User: The target is a bacterial HTH tetR-type domain-containing protein.

Target sequence: MSKKEELMKFALELFAKEGYDNVGVQKIVDSAGVKKPTLYHYFRSKEGLINAILTEKFLPFLDELAKISDYKGDIVLTLEKIMFCYFKFAKENSDFYRLILNHAYSPEKSQTYKSTMEYHTKQHMLIEKMFLEAEKQHGNMRGRSRMYTFSFMGMINSGISYYFYTKDEKDISEESARQLCRQFMYGIFS

Starting binder: MDEILKLAEKIKTPAGSVLVYSPYGRELFLKFVKENGYEEEALKDPKSQVKVFFKFFKSLLNSS

Structure prediction before any mutation:
Amino acid sequence: MSKKEELMKFALELFAKEGYDNVGVQKIVDSAGVKKPTLYHYFRSKEGLINAILTEKFLPFLDELAKISDYKGDIVLTLEKIMFCYFKFAKENSDFYRLILNHAYSPEKSQTYKSTMEYHTKQHMLIEKMFLEAEKQHGNMRGRSRMYTFSFMGMINSGISYYFYTKDEKDISEESARQLCRQFMYGIFS
Amino acid sequence: MDEILKLAEKIKTPAGSVLVYSPYGRELFLKFVKENGYEEEALKDPKSQVKVFFKFFKSLLNSS
């Protein structure tokens, strides 16, 4: 693991545990066994560091989400793939996902807040595109794609929040994702 | 029931997103609240509403 990667790892752990505003650069560099000039060399600032973490986590995830959300005619399968993709991401990146859900790093006017919203928007665009394609074959969905996108994202993040609350692996499983998708689909076709 | 929805709209939470944007999910939640006597708890404050929503969420996972 490089010094850059170690800095990002320890910074993320500290941000998630203590809150972004409560973690100083000195504590981050101490945890990584380096000096402040090393951190500033890689990231320019604490804000540059959190933005690098956001990029590192979201870019590969968005690439995967784009592939699995590409609608191929089976809405049930597509929703299950999307929800489990999120579940796997949140399980593998629990500190990151807690940080995102809690908004601990984002005063509304900060660059970190703006960068987070850009990634949030990209996620919604991909999922809404999937619903727009699906409505071409499911007339009862017409005109509702934005509503479905918001409610489906709400169910995903409620499921992840619930898992963080219970800490039970059954609550972040492929089976739990299928169960939640059934409940969502029942709402669409009722 | 309107008061539960008003509280959900004020709170930017994943639970609120479901209740505001999913009419049928909202109906299921409100039925769950009524059938289990959670009306007062669901109206009390944001934390209490989220906890009632988690109870509802648990019931969804156990219904398969």
């Amino acid at each position: 693991m490089s010094k850059k990667e170690e800095l990002m790892k320890f910074a993320l752990e500290l941000f998630a545990k203590e809150g972004y505003d409560n973690v100083g650069v000195q504590k981050i560099v101490d945890s990584a066994g380096v000096k402040k000039p090393t951190l500033y060399h890689y990231f320019r600032s604490k804000e540059g560091l959190i933005n690098a973490i956001l990029t590192e986590k979201f870019l590969p995830f968005l690439d995967e989400l784009a592939k699995i959300s590409d609608y191929k005619g089976d809405i049930v399968l597509t929703l299950e793939k999307i929800m489990f993709c999120y579940f796997k991401f949140a399980k593998e990146n629990s500190d990151f996902y807690r940080l995102i859900l809690n908004h601990a790093y984002s005063p509304e006017k900060s660059q970190t807040y703006k960068s987070t919203m850009e990634y949030h928007t990209k996620q919604h665009m991909l999922i809404e595109k999937m619903f727009l394609e699906a409505e071409k074959q499911h007339g009862n969905m017409r005109g509702r794609s934005r509503m479905y996108t918001f409610s489906f994202m709400g169910m995903i993040n409620s499921g992840i929040s619930y898992y963080f609350y219970t800490k039970d692996e059954k609550d972040i499983s492929e089976e739990s994702a299928r169960q939640l998708c059934r409940q969502f689909m029942y709402g669409i076709f009722s | 029931m309107d008061e539960i929805l008003k509280l959900a709209e004020k709170i930017k939470t994943p639970a609120g997103s479901v209740l505001v944007y999913s009419p049928y999910g909202r109906e299921l939640f409100l039925k769950f609240v009524k059938e289990n006597g959670y009306e007062e708890e669901a109206l009390k404050d944001p934390k209490s509403q989220v906890k009632v929503f988690f109870k509802f969420f648990k019931s969804l996972l156990n219904s398969s």

Expert: All structures and binding changes here are computational predictions, not measurements.

User: I'm deciding whether to order the binder mutant with P to D at position 14. How does it compare with the starting design?

Expert: It is worse; predicted binding drops, so the starting design remains the current lead. P14, in the binder's second helix, rests against the target's G154, N157 and S158. The mutant cannot be placed reliably, perhaps because a charged group suits this close fit less than a compact nonpolar ring.

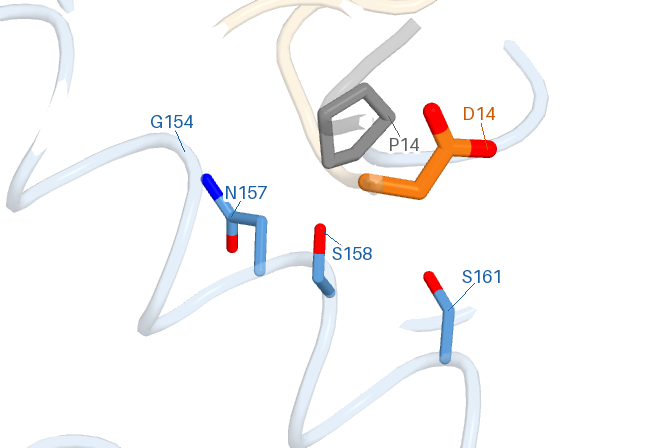
P to D at position 14, overlaid on the earlier pose near target G154, N157 and S158, with the old side chain gray, the new one orange and target residues blue. Each close-up shows one of several predicted models, with close polar atoms joined by dashes; the discussion ignores those that don't recur across predictions.

User: Are K to P at position 10, S to N at position 22 and G to L at position 25 tolerated together?

Expert: Yes, and predicted affinity even improves, making this the current lead. Loop position 10 stays clear of the target, while N22 skims target S151, F184 and G187. In the third helix, L25 reaches target M155 and Q183 where glycine makes no lasting contact, and binder F57 also meets M155. Added nonpolar packing is a plausible cause, though no replacement is tested alone.

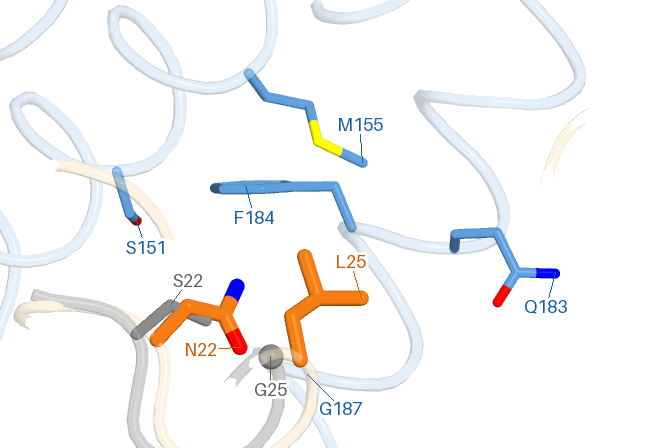
S to N at position 22 and G to L at position 25, with target S151, M155, Q183, F184 and G187.

User: How does a mutant with F to Q at position 54 and L to T at position 61 fare?

Expert: It fares far worse in the prediction, with no dependable pose. In the binder's last helix, F54 covers target S161, Y162 and Y165, and L61 fits against Y162, S176 and L180. Smaller, polar side chains probably leave this largely hydrophobic patch poorly covered.

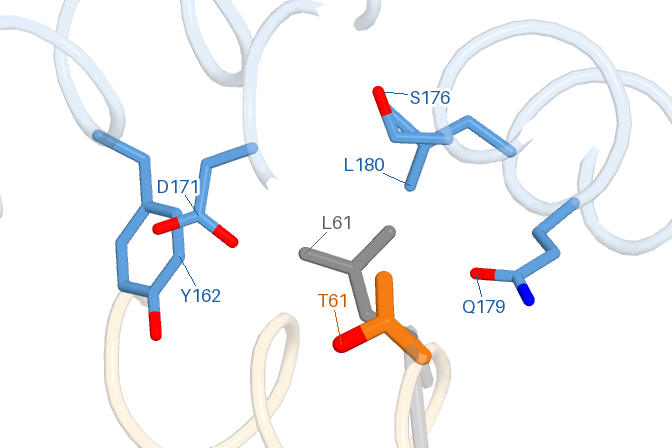
L to T at position 61, overlaid on the earlier pose near target Y162, S176 and L180.

User: Would a mutant with L to K at position 28 and F to M at position 57 bind better or worse than the current lead?

Expert: Far better, as modelled, and this becomes the current lead. In the third helix, L28 only grazes target Q183, whereas K28 hydrogen-bonds to it. In the last helix, M57 keeps target S158, Y162 and L180 but gives up M155 and G159. Binder F53 now meets S158, and binder S64 loses its hydrogen bond to target Q179. The lysine's polar partner or methionine's flexibility could explain the gain.

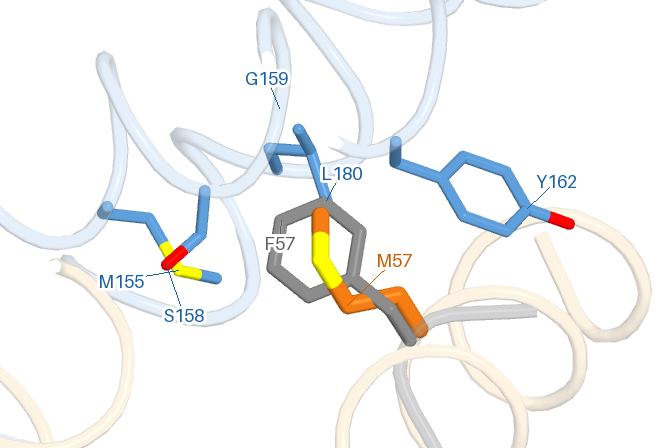
F to M at position 57, with target M155, S158, G159, Y162 and L180.

User: Can the binder take L to E at position 25 and F to L at position 54 without losing affinity?

Expert: No, predicted affinity falls steeply, and the pose is uncertain. Glutamate would bring charge against target M155, where L25 packs. Leucine at 54 stays hydrophobic but lacks the ring that lies against target Y162 and Y165. Either could be costly.

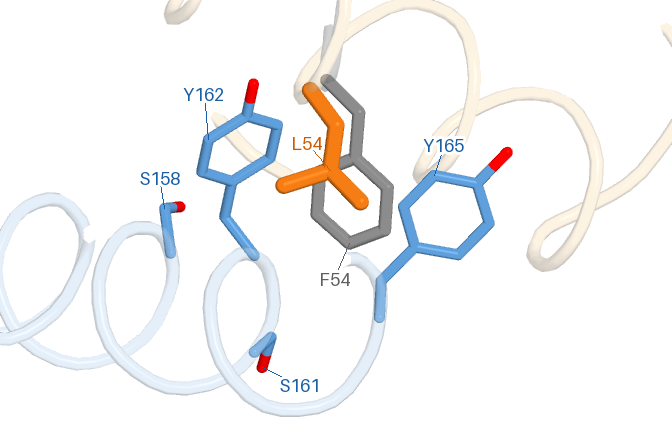
F to L at position 54, overlaid on the earlier pose near target S161, Y162 and Y165.

User: How do L to K at position 60 and L to Y at position 61 compare with the current lead?

Expert: They are predicted to fare much worse. In the last helix, K60 still lies against target Q183, but Y61 keeps only Q179 and L180, losing Y162 and S176. Binder K28 loses its hydrogen bond to Q183, and S64 leaves Q179. Tyrosine may be too bulky, or the added lysine may disturb nearby K28.

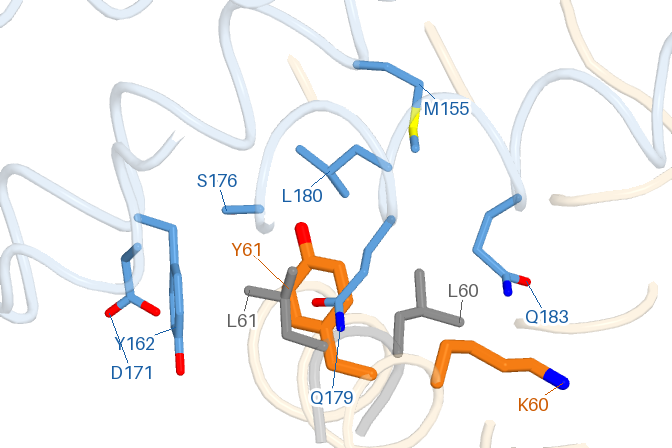
L to K at position 60 and L to Y at position 61, with target Y162, S176, Q179, L180 and Q183.

User: Does the binder do better or worse with L to N at position 7, T to A at position 13 and Q to F at position 49?

Expert: Far worse by prediction, with no reliable placement. Binder L7 and Q49, in the first and last helices, have no stable target contact, and loop residue T13 only brushes target Y105. The contacts don't explain this; the binder's own fold may suffer.

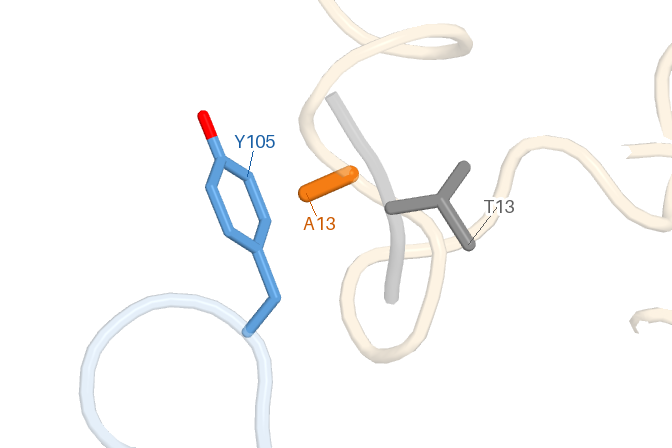
T to A at position 13, overlaid on the earlier pose near target Y105.

User: Is K to W at position 58 tolerated?

Expert: No, computed affinity drops sharply and no convincing pose emerges. K58, in the last helix, makes only glancing contact with target Y162. A bulky indole might crowd that tyrosine, which binder F54, M57 and L61 all use.

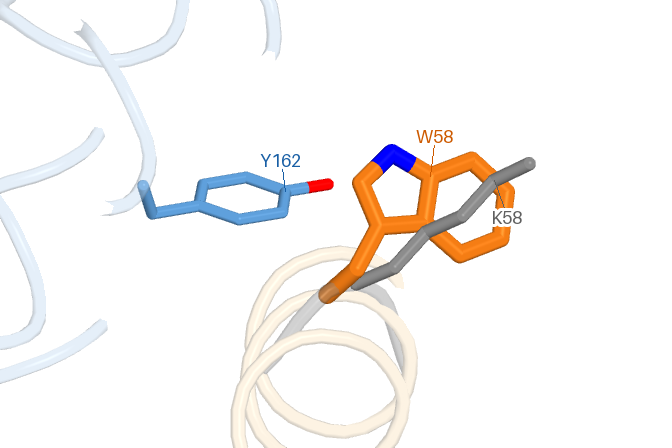
K to W at position 58, overlaid on the earlier pose near target Y162.

User: How does the binder fare with Y to F at position 24 and L to I at position 25?

Expert: Far worse in the model, and its pose shifts. In the third helix, Y24 lies on target Y186 and G187, whereas F24 meets Y148, G187 and I188. I25 keeps target M155 but loses Q183. Binder G16, N22 and P23 gain contacts, while P14 leaves target Y105, G154 and N157. Even conservative changes, a lost hydroxyl and a moved branch, seem able to unseat the binder.

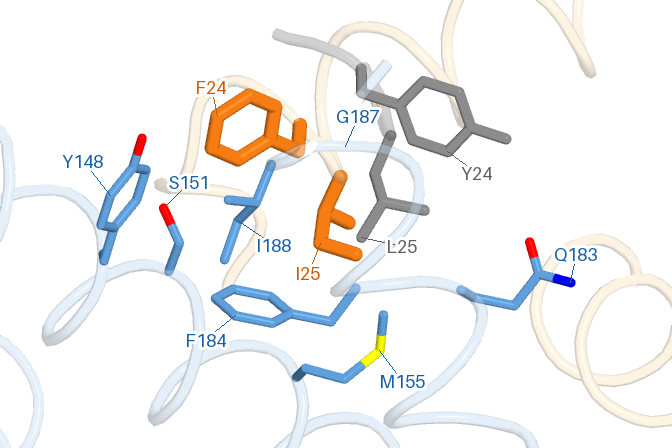
Y to F at position 24 and L to I at position 25, with target Y148, M155, Q183, G187 and I188.

User: Does S to R at position 17 with Y to F at position 24 improve or weaken binding?

Expert: Predicted binding weakens. S17, in the second helix, hydrogen-bonds to the backbone of target F150; the much longer R17 only skims F150, S151 and G154. F24 retains target Y186 and G187 here. The missing hydrogen bond is a likely contributor, though tyrosine's hydroxyl may matter too.

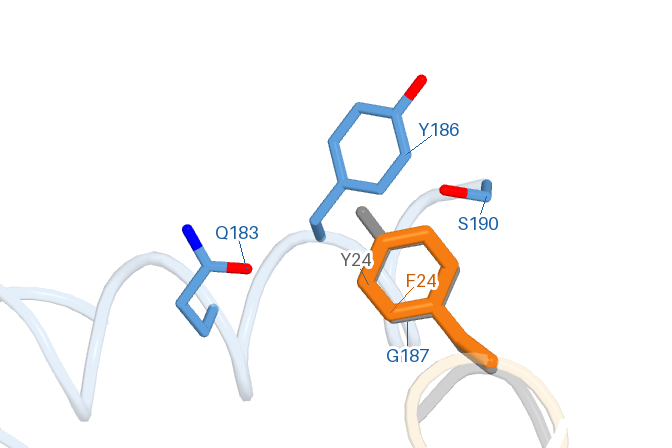
Y to F at position 24, with target Y186 and G187.

User: Does affinity survive P to L at position 14, Y to W at position 21 and L to M at position 61?

Expert: No, a large loss is predicted. P14 touches target Y105, G154, N157 and S158, but L14 keeps only N157, and binder A15 loses its backbone hydrogen bond to S158. In the same helix, W21 preserves tyrosine's contacts with target M147, F150 and S151. M61 holds target Y162 and L180 and makes a backbone hydrogen bond to Q179, but loses S176. Position 14 looks most disrupted, though the effects cannot be separated.

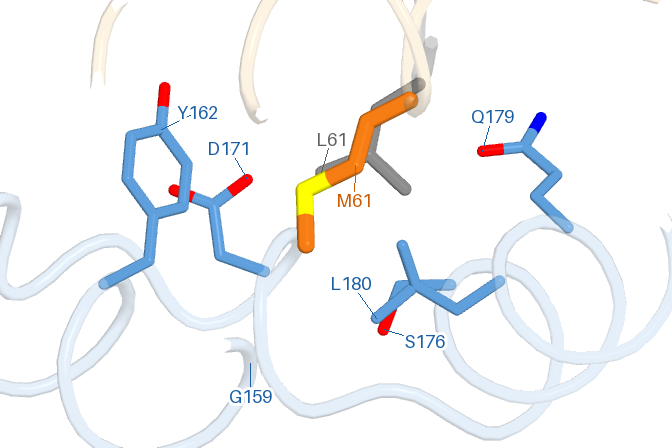
L to M at position 61, with target Y162, S176, Q179 and L180.

User: How does Y to D at position 21 with L to N at position 61 fare?

Expert: It is expected to fare far worse, with no trustworthy pose. Both replacements put short polar groups against hydrophobic surfaces, probably sacrificing packing on target M147 and F150 at one site and Y162 and L180 at the other.

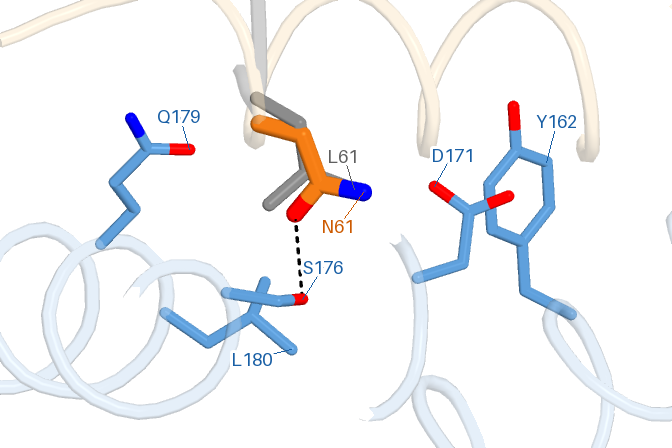
L to N at position 61, with target Y162, S176, Q179 and L180.

User: On the current lead, is P to D at position 14 better or worse?

Expert: Worse; modelled binding drops. D14 stays against target G154, N157 and S158 and hydrogen-bonds to N157, but loses Y105. The new bond apparently cannot repay the cost of partly burying a charge and removing proline's rigid ring.

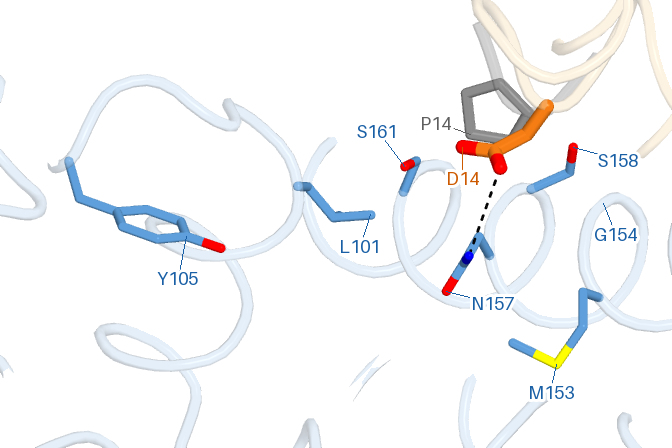
P to D at position 14, with target Y105, G154, N157 and S158.

User: Is K to L at position 12 tolerated?

Expert: No, predicted affinity falls greatly, and the placement is unreliable. Binder K12 sits in a loop and hardly reaches target Y105, so its contacts offer little explanation. A hydrophobic residue might alter the loop leading into P14.

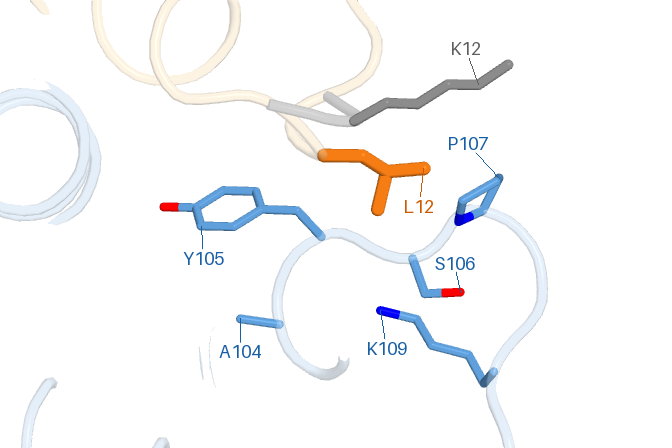
K to L at position 12, overlaid on the earlier pose near target Y105, S106 and P107.

User: How does L to K at position 43 fare?

Expert: It fares better in the prediction and becomes the current lead. Neither residue at this fourth-helix position makes lasting target contact, although binder S64 regains its hydrogen bond to target Q179. The effect seems indirect; lysine may suit a solvent-facing site better.

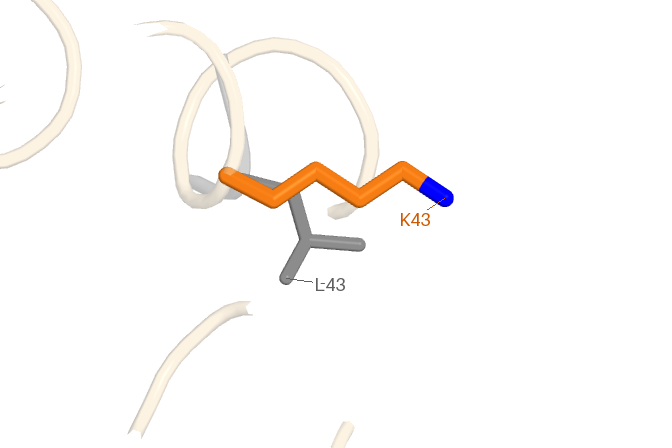
L to K at position 43, with no target residue close enough to draw.

User: Does a mutant with P to D at position 14 and A to E at position 15 bind better or worse than the current lead?

Expert: Far worse, as computed. D14 hydrogen-bonds to target Y105 and N157 but leaves S158. E15 touches S158 without alanine's backbone hydrogen bond. Binder I11 also leaves Y105, and S64 loses its bond to Q179. Adjacent negative charges probably fit this tight spot poorly.

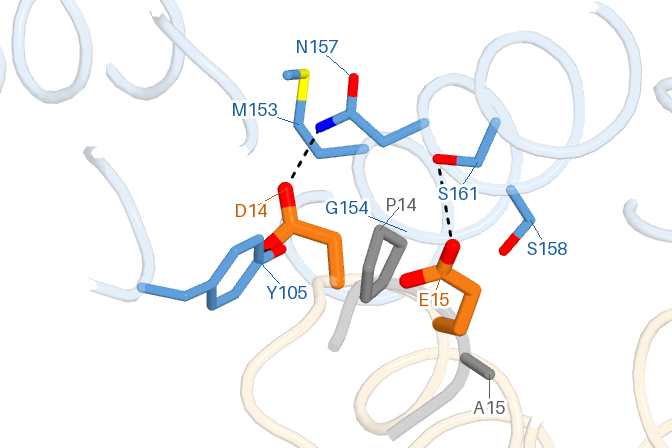
P to D at position 14 and A to E at position 15, with target Y105, G154, N157 and S158.

User: Is T to A at position 13 tolerated alongside P to D at position 14?

Expert: No, predicted affinity is lost. A13 settles against target Y105, D14 hydrogen-bonds to Y105 and N157, and binder K58 and L60 gain packing. However, binder A15 and S17 lose their bonds to target S158 and F150, and L61 no longer packs against Q179. The new contacts apparently don't compensate.

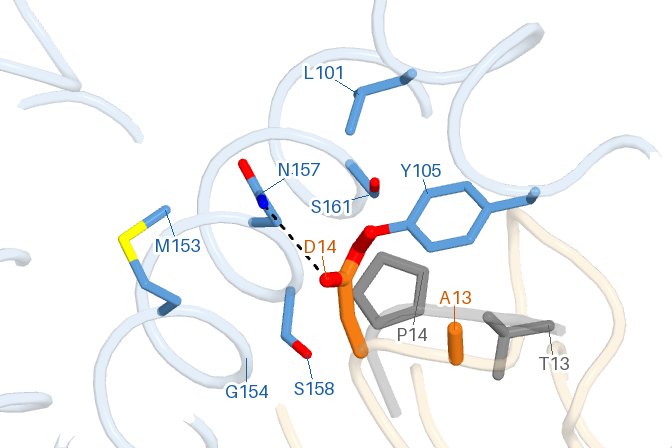
T to A at position 13 and P to D at position 14, with target Y105, G154, N157 and S158.

User: How does T to A at position 13 fare alone?

Expert: Worse, according to the model. Both residues merely brush target Y105, yet binder I11 leaves Y105, F53 leaves S158, and S17 loses its hydrogen bond to F150. Threonine may help position the start of the second helix, as its hydroxyl often caps helices.

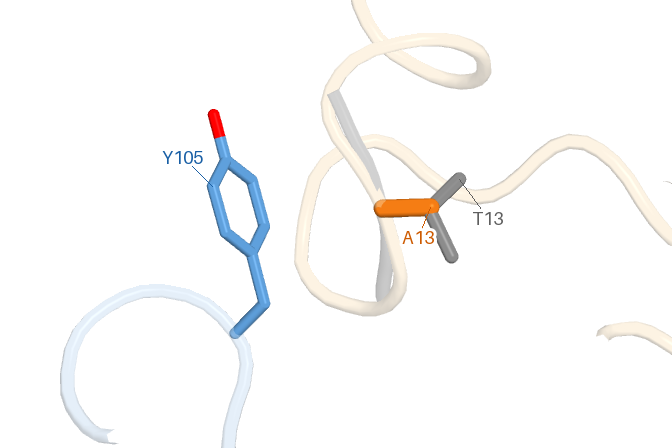
T to A at position 13, with target Y105.

User: Which design is best overall?

Expert: The current lead, predicted to bind far better than the start, with a confidently modelled interface. It carries K to P at position 10, S to N at position 22, G to L at position 25, L to K at position 28, L to K at position 43 and F to M at position 57.

Final binder: MDEILKLAEPIKTPAGSVLVYNPYLREKFLKFVKENGYEEEAKKDPKSQVKVFFKFMKSLLNSS

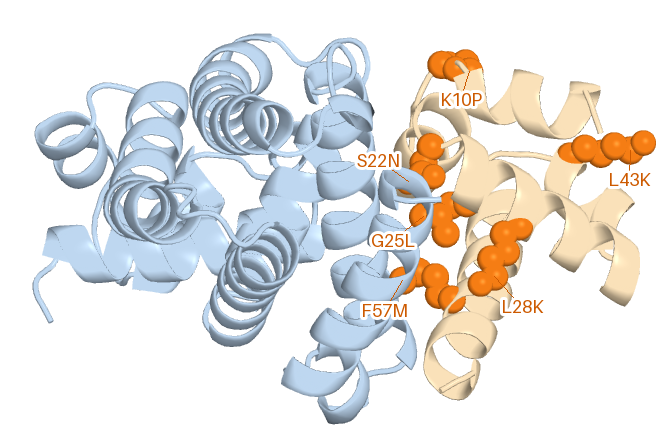
The final complex, with the target pale blue, the binder pale orange and side chains differing from the start as orange spheres.

User: What does this target want from a binder?

Expert: The predictions favor close nonpolar packing supported by well-placed hydrogen bonds. Around target G154 and S158, they favor compact binder residues: P14, A15 with its backbone bond to S158, S17 bonding to F150's backbone, and hydrophobic V18. Aromatic Y21 covers target M147 and F150, Y24 covers Y186 and G187, and L25 meets M155. Binder F54, M57 and L61 supply an aromatic ring and aliphatic chains around target Y162 and L180, while K28 and S64 offer polar partners to target Q183 and Q179. Several of these preferences rest only on contacts or combined replacements.

The predictions disfavor aspartate at binder position 14, even when it adds hydrogen bonds, tryptophan at 58, and combinations that make 21, 25, 54 or 61 polar. They also favor keeping K12 and T13 and having lysine at 43, although these residues have little or no contact with the target.